User: I have a nanobody and its target, V/A-type H+-transporting ATPase subunit F from Clostridia.

Target: MKIYCISDNIDTNVGLRLVGINGKVIHSREEVIAEINRVKDDPEIGILLITRKLAELVPELVDELKLSAGLPLILEIPDRHVDPDQDQEYITNYVQESIGIKL

Starting nanobody: QVQLVESGGGLVQPGGRLRLSCAASGFTVDDALVQWYRQSPGTERELVAAIFAAFGLIDYGDSVKGRFTISRDNAKTTVYLEMNSLKPEDTATYYCSAKYRSGVYWGRGTQVTVSS

A model of the two together, with the target as the first chain:
């Protein structure tokens, strides 16, 4: 079971790859829709991370995924540059809080 | 087909303990987000605890943190909720749910009553 990331910037993608999270850098609404649909069909992906800027391109699809039954869990992450050690701890804590009771 | 069956509910005195089981069939529990919810009549359903073992993730509601423990069997077919220091306000129907692949699945619930 894997985490996958869709980001609007290379720094986020590189930072997450350093902690073993694969992803794709994309920029347009059409690309975001296509990648989300591909991810939904992949049974190996349990958690989808999406940067806030990309989530804002497809707010209806993000809302649908958050409300729909099943996997993947979709989590919005901030658009920011962080060092790899902070990225790993931040992502782990963020995922933990997001699947917890305070959604 | 995916199926969830809760058991282990019952009547217990305040300060007592119970262990609920959520027996799963049709999937590996490690590959699902498994959650315990509870609901009393006239209230909204409350998320009590969650486990996503494939990612090593566990969380609890503030009202049960420190008293309840969620776990799963190494055979990967059952999730447990160990409830300690039970209070009258813990009285509810307890449901387990699983998000697995494209679906969410619910058990029928098990009643927990904490009363003298």
């Amino acid at each position: 079971m894997k985490i996958y990331c869709i980001s609007d910037n290379i720094d986020t993608n590189v930072g997450l790859r350093l902690v073993g999270i694969n992803g794709k850098v994309i920029h347009s609404r059409e690309e975001v829709i296509a990648e989300i649909n591909r991810v939904k069909d992949d049974p190996e992906i349990g958690i989808l991370l999406i940067t806030r800027k990309l989530a804002e391109l497809v707010p209806e699809l993000v809302d649908e995924l958050k409300l729909s039954a099943g996997l993947p869990l979709i989590l919005e992450i901030p658009d920011r540059h962080v060092d790899p050690d902070q990225d790993q701890e931040y992502i782990t804590n963020y995922v933990q809080e997001s699947i917890g009771i305070k959604l | 087909q995916v199926q969830l069956v809760e058991s282990g509910g019952g009547l217990v005195q305040p300060g007592g303990r119970l262990r609920l089981s959520c027996a799963a069939s049709g999937f590996t529990v490690d590959d699902a987000l498994v959650q315990w919810y509870r609901q009393s009549p006239g209230t909204e359903r409350e998320l009590v605890a969650a486990i996503f073992a494939a990612f090593g993730l566990i969380d609890y509601g503030d009202s049960v943190k420190g008293r309840f423990t969620i776990s799963r069997d190494n055979a990967k077919t059952t999730v447990y909720l160990e409830m300690n220091s039970l209070k009258p306000e813990d009285t509810a129907t307890y449901y387990c749910s699983a998000k697995y692949r494209s679906g969410v699945y619910w058990g029928r619930g098990t009643q927990v009553t904490v009363s003298s």

How does it sit?

Model: All structures and binding effects here are computed, not measured. Numbering runs sequentially along each chain, not by an antibody scheme. In CDR2, Phe55 lies against target Met1, Lys2, Ile3, Gly46 and Ile47, with Phe52 on target Leu71 and Leu73. CDR1 reaches target Met1 and Leu73, while CDR3 follows the target's Ala69–Leu71 loop.

User: In CDR3, Lys99 rests on target Gly70, and Gly103 grazes target Ala69 and Gly70. Could K99Y/G103D weaken the interaction?

Model: Yes, predicted binding falls sharply, and no reliable pose emerges. Either larger side chain might crowd the target loop.

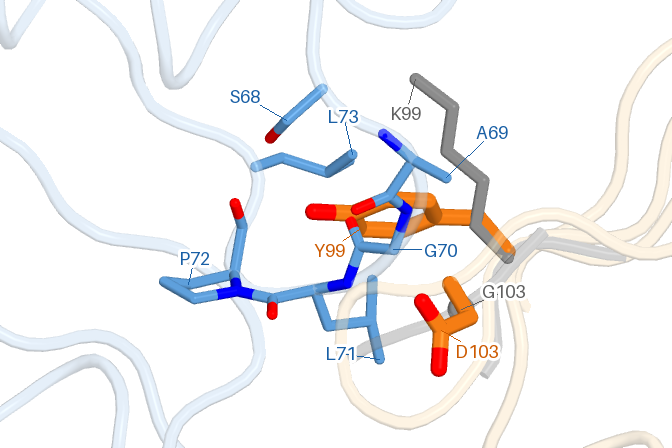
K99Y/G103D near target Ala69 and Gly70, with old side chains gray, new ones orange and target residues blue. The close-ups each come from a single predicted structure, whose polar contacts are dashed; a bond that most other predictions lack is treated as absent in the text.

User: CDR2's Asp59 contacts target Gly100, while CDR3's Tyr100 brushes target Gly70 and Leu71. Does D59Y/Y100F improve complementarity?

Model: No, predicted binding is essentially unchanged, so the start remains the incumbent. Tyr59 adds target Ile99, and Phe100 takes over Arg101's backbone hydrogen bond to target Leu71. New hydrogen bonds elsewhere may be offset by lost packing on target Met1.

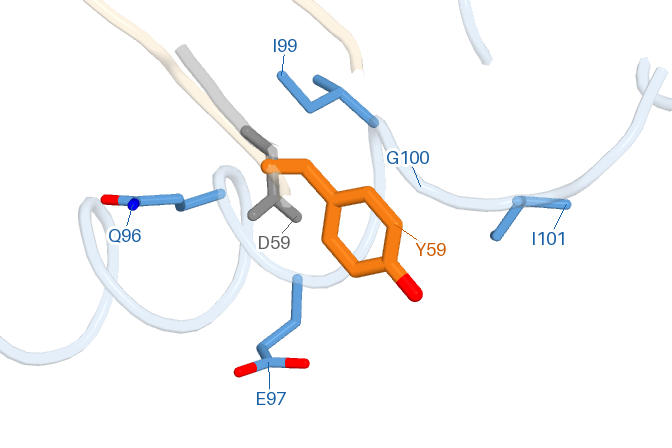
D59Y near target Ile99 and Gly100.

User: CDR1's Gln35 skims target Ile99, and Phe55 covers the patch around target Met1 and Ile47. Does Q35M/F55I improve binding?

Model: No, it is predicted to be far worse, with no dependable pose. Branched isoleucine may not replace a broad, flat ring.

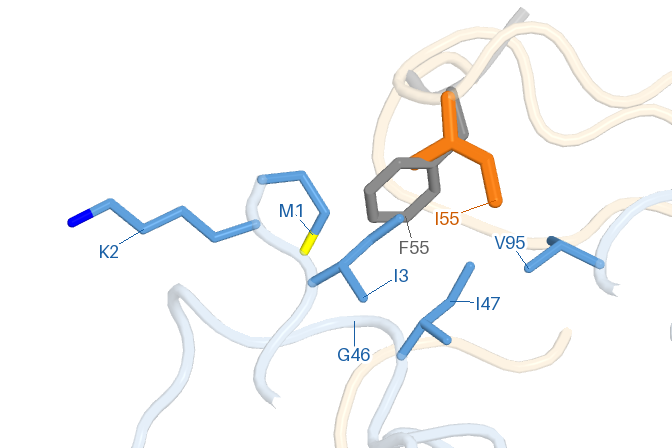
F55I near target Met1, Ile3 and Ile47.

User: CDR2's Leu57 touches target Val95, Gln96 and Ile99; Arg101 has that backbone bond to target Leu71. Could L57V/R101V weaken the interaction?

Model: Yes, likely by a lot, and the pose becomes uncertain. Valine shortens both side chains, though either swap could be responsible.

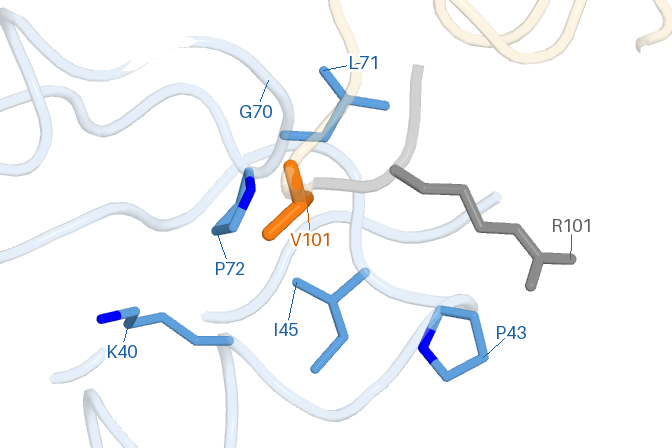
R101V near target Gly70 and Leu71.

User: CDR2's Ala50 grazes target Ile99, and CDR3's Ser102 grazes the target's Ala69–Leu71 loop. Does A50P/S102A improve complementarity?

Model: No, modelled binding worsens greatly, without a trustworthy pose. Such light contacts explain little, but proline might distort the strand entering CDR2.

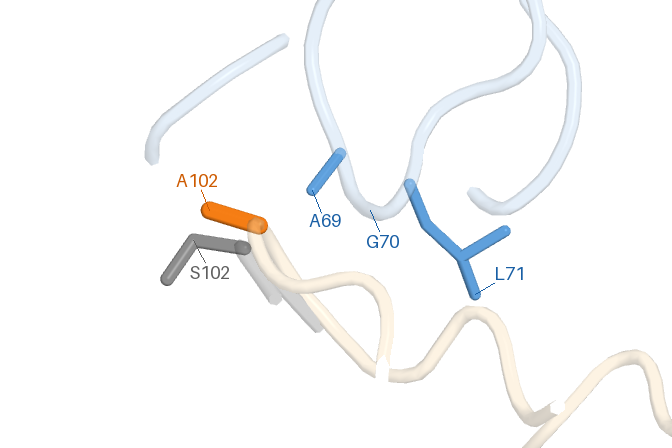
S102A near target Ala69, Gly70 and Leu71.

User: CDR2's Ile58 makes a backbone hydrogen bond to target Gln96, and CDR3's Val104 sits on target Ala69. Does I58T/V104M improve binding?

Model: Yes, predicted binding improves, making this mutant the incumbent. Thr58 keeps the bond, while Met104 both packs on target Ala69 and bonds to it backbone to backbone. Lys99 gains a hydrogen bond to target Ser68's backbone, though Leu57 leaves target Val95. Unbranched methionine may let CDR3 settle closer.

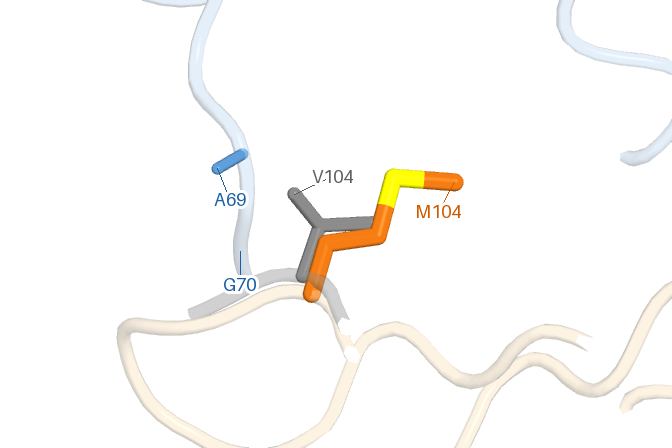
V104M near target Ala69 and Gly70.

User: CDR1's Leu33 lies on target Leu73, with Gly103 still skimming the target loop. Could L33W/G103Y weaken the interaction?

Model: Yes, a steep drop is predicted, with no settled pose. There may be too little room for one or both rings.

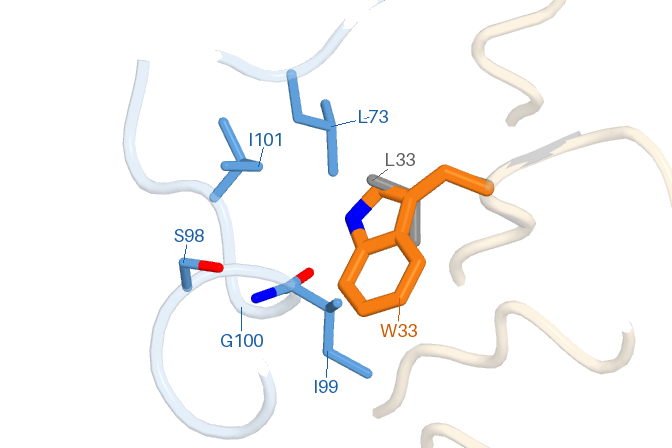
L33W near target Leu73 and Ile99.

User: Phe55 still covers its patch, and Ser102 brushes target Ala69 and Gly70. Does F55I/S102R improve complementarity?

Model: No, binding is expected to worsen greatly, and no clear pose appears. Isoleucine has now fared badly with two different partners, casting suspicion on the ring's loss.

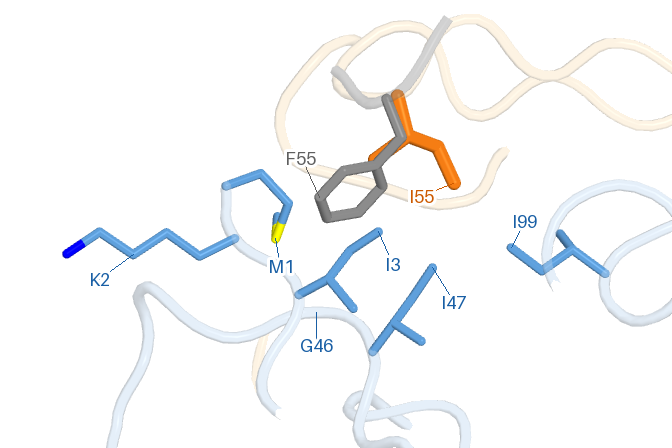
F55I near target Met1, Lys2 and Ile47.

User: Phe52 contacts target Ile47, Leu71 and Leu73; Leu57 contacts target Gln96 and Ile99. Does F52S/L57I improve binding?

Model: No, the prediction is far worse and offers no credible pose. Small, polar serine would probably leave that hydrophobic cluster uncovered.

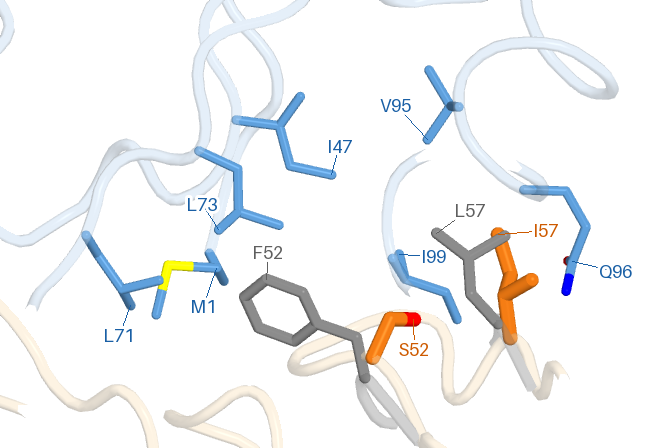
F52S/L57I near target Ile47, Leu73 and Ile99.

User: Leu33 rests on target Leu73, and Thr58's backbone bonds to target Gln96. Could L33S/T58E weaken the interaction?

Model: Yes, it likely weakens it severely, leaving the pose unresolved. Serine may be too small to reach target Leu73, though the added charge could also matter.

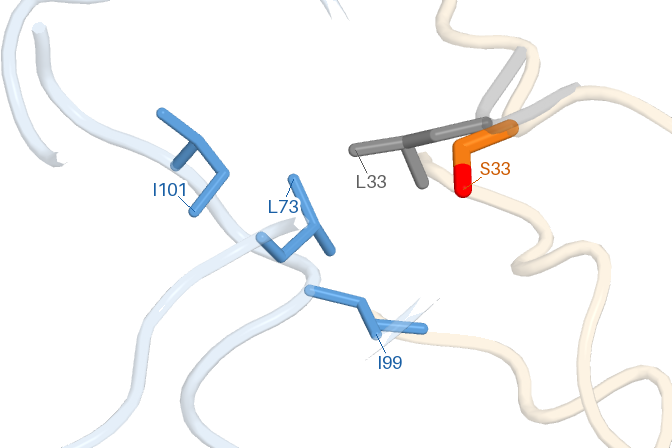
L33S near target Leu73 and Ile99.

User: Leu33 has that same contact, whereas CDR2's Gly56 has no steady one. Does L33Y/G56W improve complementarity?

Model: Yes, modelled binding improves, and this becomes the incumbent. The pose shifts: Tyr33 stays on target Leu73, Trp56 meets target Lys102, and Leu57 trades target Gln96 and Ile99 for Ile101. Phe52 picks up target Met1 as Ala54 loses it, and Lys99 bonds to target Lys66's backbone. The gain may come from this overall reseating.

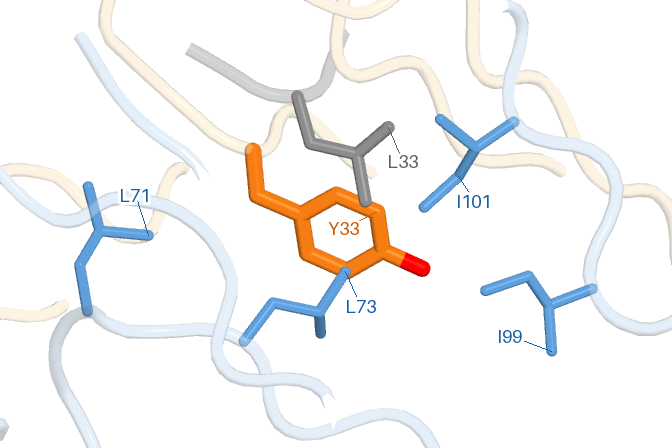
L33Y near target Leu71 and Leu73.

User: Phe55 keeps its patch, and Arg101 its backbone bond to target Leu71. Does F55L/R101M improve binding?

Model: No, computed binding is much worse, with no convincing pose. Leucine is hydrophobic too, so the ring's shape may matter, although arginine is also lost.

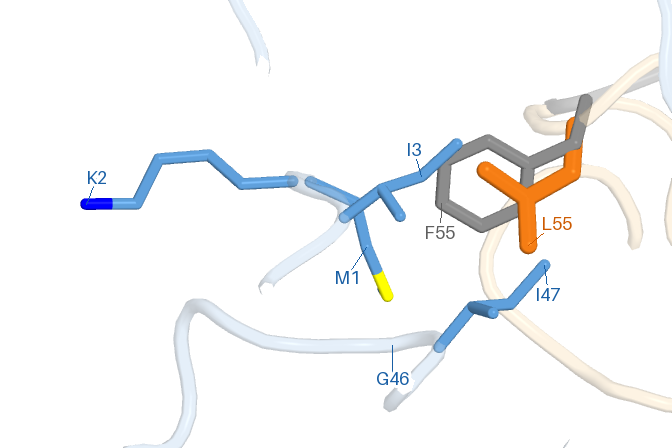
F55L near target Met1, Ile3 and Ile47.

User: Trp56 leans on target Lys102, and Leu57 on target Ile101. Could W56G/L57K weaken the interaction?

Model: Unlikely; it should strengthen it, and this mutant is the new incumbent. Lys57 packs on target Leu75 and Ile101 and hydrogen-bonds to target Ile99's backbone, plausibly suiting a long hydrocarbon stem with a polar tip. Gly56 only grazes the target, but Phe55 gains a backbone bond to target Lys102. The tryptophan appears dispensable here.

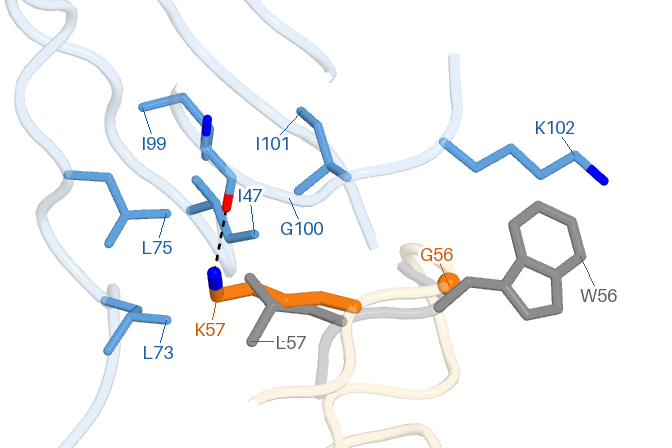
W56G/L57K near target Leu75, Ile99, Ile101 and Lys102.

User: With Phe55 and Lys57 each packing and hydrogen-bonding that way, does F55Q/K57M improve complementarity?

Model: No, predicted binding drops steeply, and the pose is unreliable. Glutamine puts a polar group on a largely hydrophobic patch, and methionine lacks lysine's hydrogen-bonding tip; either could hurt.

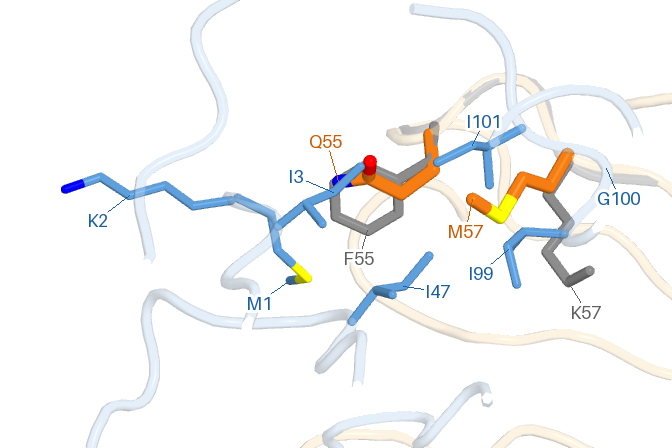
F55Q/K57M near target Met1, Ile47 and Ile99.

User: Tyr100 brushes target Leu71, and Ser102 target Ala69 and Gly70. Does Y100S/S102H improve binding?

Model: No, it is predicted to make binding worse. Ser100 takes the backbone bond to target Leu71 from Arg101, which now meets target Pro43. His102 has no steady contact, and Lys99 leaves target Ala69, suggesting a looser CDR3.

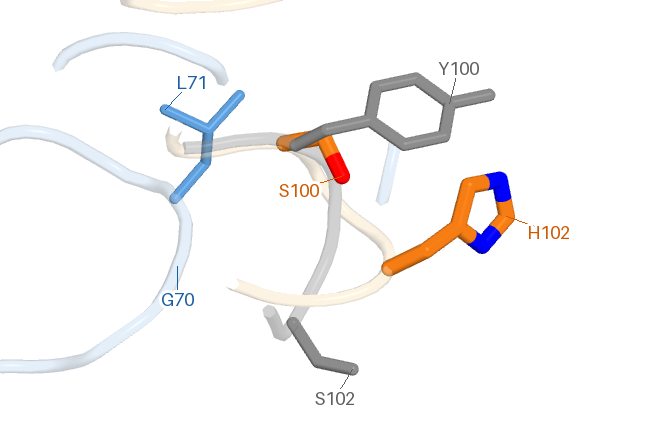
Y100S/S102H near target Gly70 and Leu71.

User: Ser102 has those light contacts, while Met104 packs on and bonds to target Ala69. Could S102Q/M104V weaken the interaction?

Model: Yes, a large loss is predicted. Gln102 only skims target Lys40, Asp41 and Gly70. Val104 keeps the packing but not the backbone bond, and Asp31 leaves target Met1. That supports a role for methionine without isolating it.

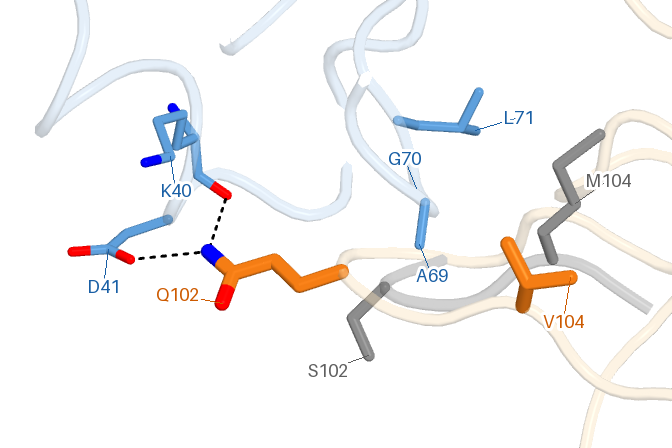
S102Q/M104V near target Asp41, Ala69 and Gly70.

User: Phe55 holds its patch and bonds to target Lys102; Tyr100 grazes target Leu71. Does F55V/Y100Q improve complementarity?

Model: No, modelled binding is far worse. Val55 keeps most of the patch but loses target Gly46. The backbone bond to target Lys102 passes to Gly56, and the one to target Leu71 passes to Gln100. Valine probably fills the site less fully.

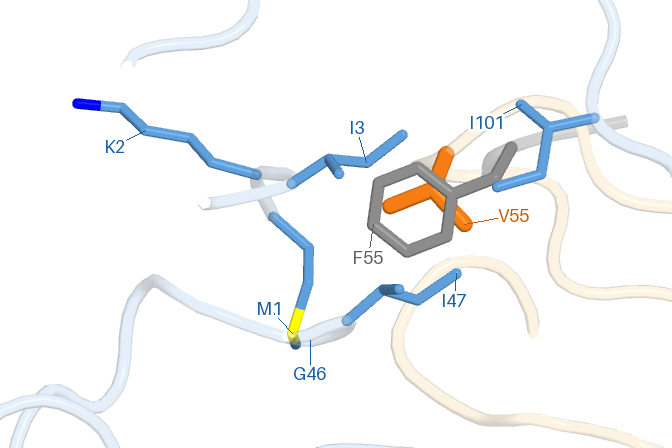
F55V near target Met1, Gly46 and Ile47.

User: Starting from those same Phe55 contacts, with Gly103 beside target Ala69 and Gly70, does F55V/G103S improve binding?

Model: No, it is expected to be much worse, with no firm pose. Valine's poor showing recurs, so serine's effect is unclear.

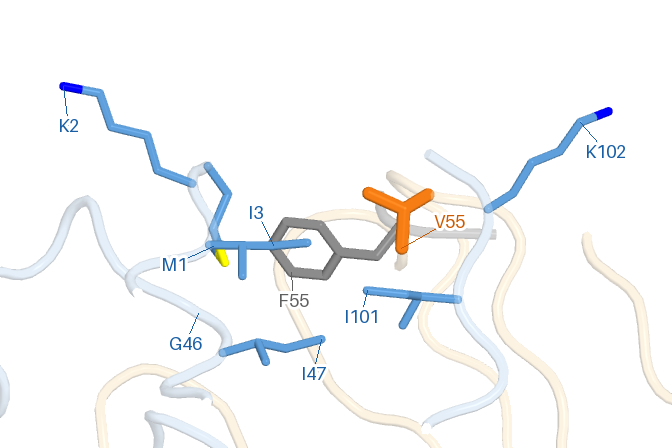
F55V near target Ile3, Ile47 and Lys102.

User: Gly56 skims target Gly100 and Lys102, and Gly103 target Ala69 and Gly70. Could G56V/G103E weaken the interaction?

Model: Yes, likely severely, and no pose is well supported. Position 56 has accepted tryptophan, whereas every mutant replacing Gly103 fares badly, so CDR3 may need glycine's small size or flexibility.

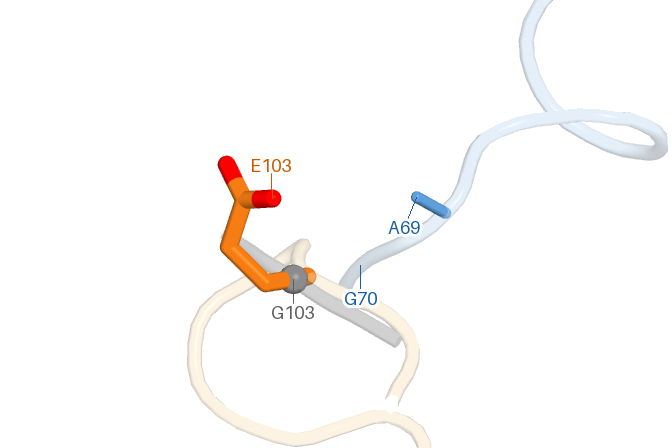
G103E near target Ala69 and Gly70.

User: Which design comes out best?

Model: The incumbent, carrying L33Y/L57K/I58T/V104M. It is predicted to bind far better than the start, with moderate confidence in the interface.

Final nanobody: QVQLVESGGGLVQPGGRLRLSCAASGFTVDDAYVQWYRQSPGTERELVAAIFAAFGKTDYGDSVKGRFTISRDNAKTTVYLEMNSLKPEDTATYYCSAKYRSGMYWGRGTQVTVSS

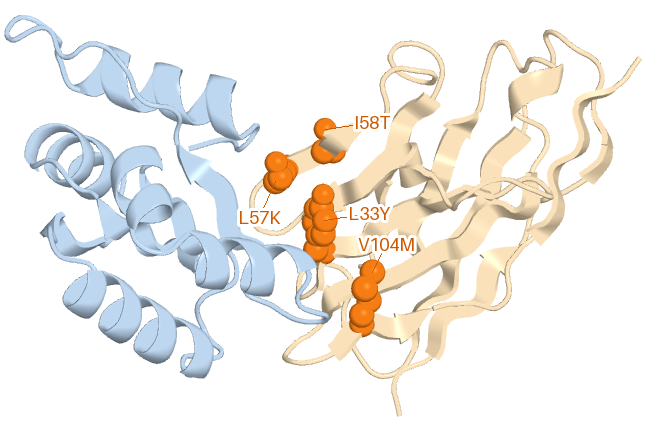
The whole final complex, target pale blue and binder pale orange, with side chains that differ from the start as orange spheres.

User: What does this target want from a binder?

Model: The predictions favor aromatic cover for its hydrophobic surface: Phe55 over target Met1, Ile3 and Ile47, Phe52 spanning target Ile47, Leu71 and Leu73, and Tyr33 on target Leu73. At binder position 57 they favor lysine, long enough to pack on target Leu75 and Ile101 while bonding to target Ile99's backbone. CDR3 does best gripping the target's Ser68–Leu71 backbone through Lys99's side chain and the backbones of Arg101 and Met104.

They disfavor smaller, nonaromatic residues at binder positions 52 and 55, and replacing Ser102 or Gly103. Because every mutant pairs two swaps, these preferences are inferences, firmest for Phe55 and Gly103, where the pattern repeats with varied partners.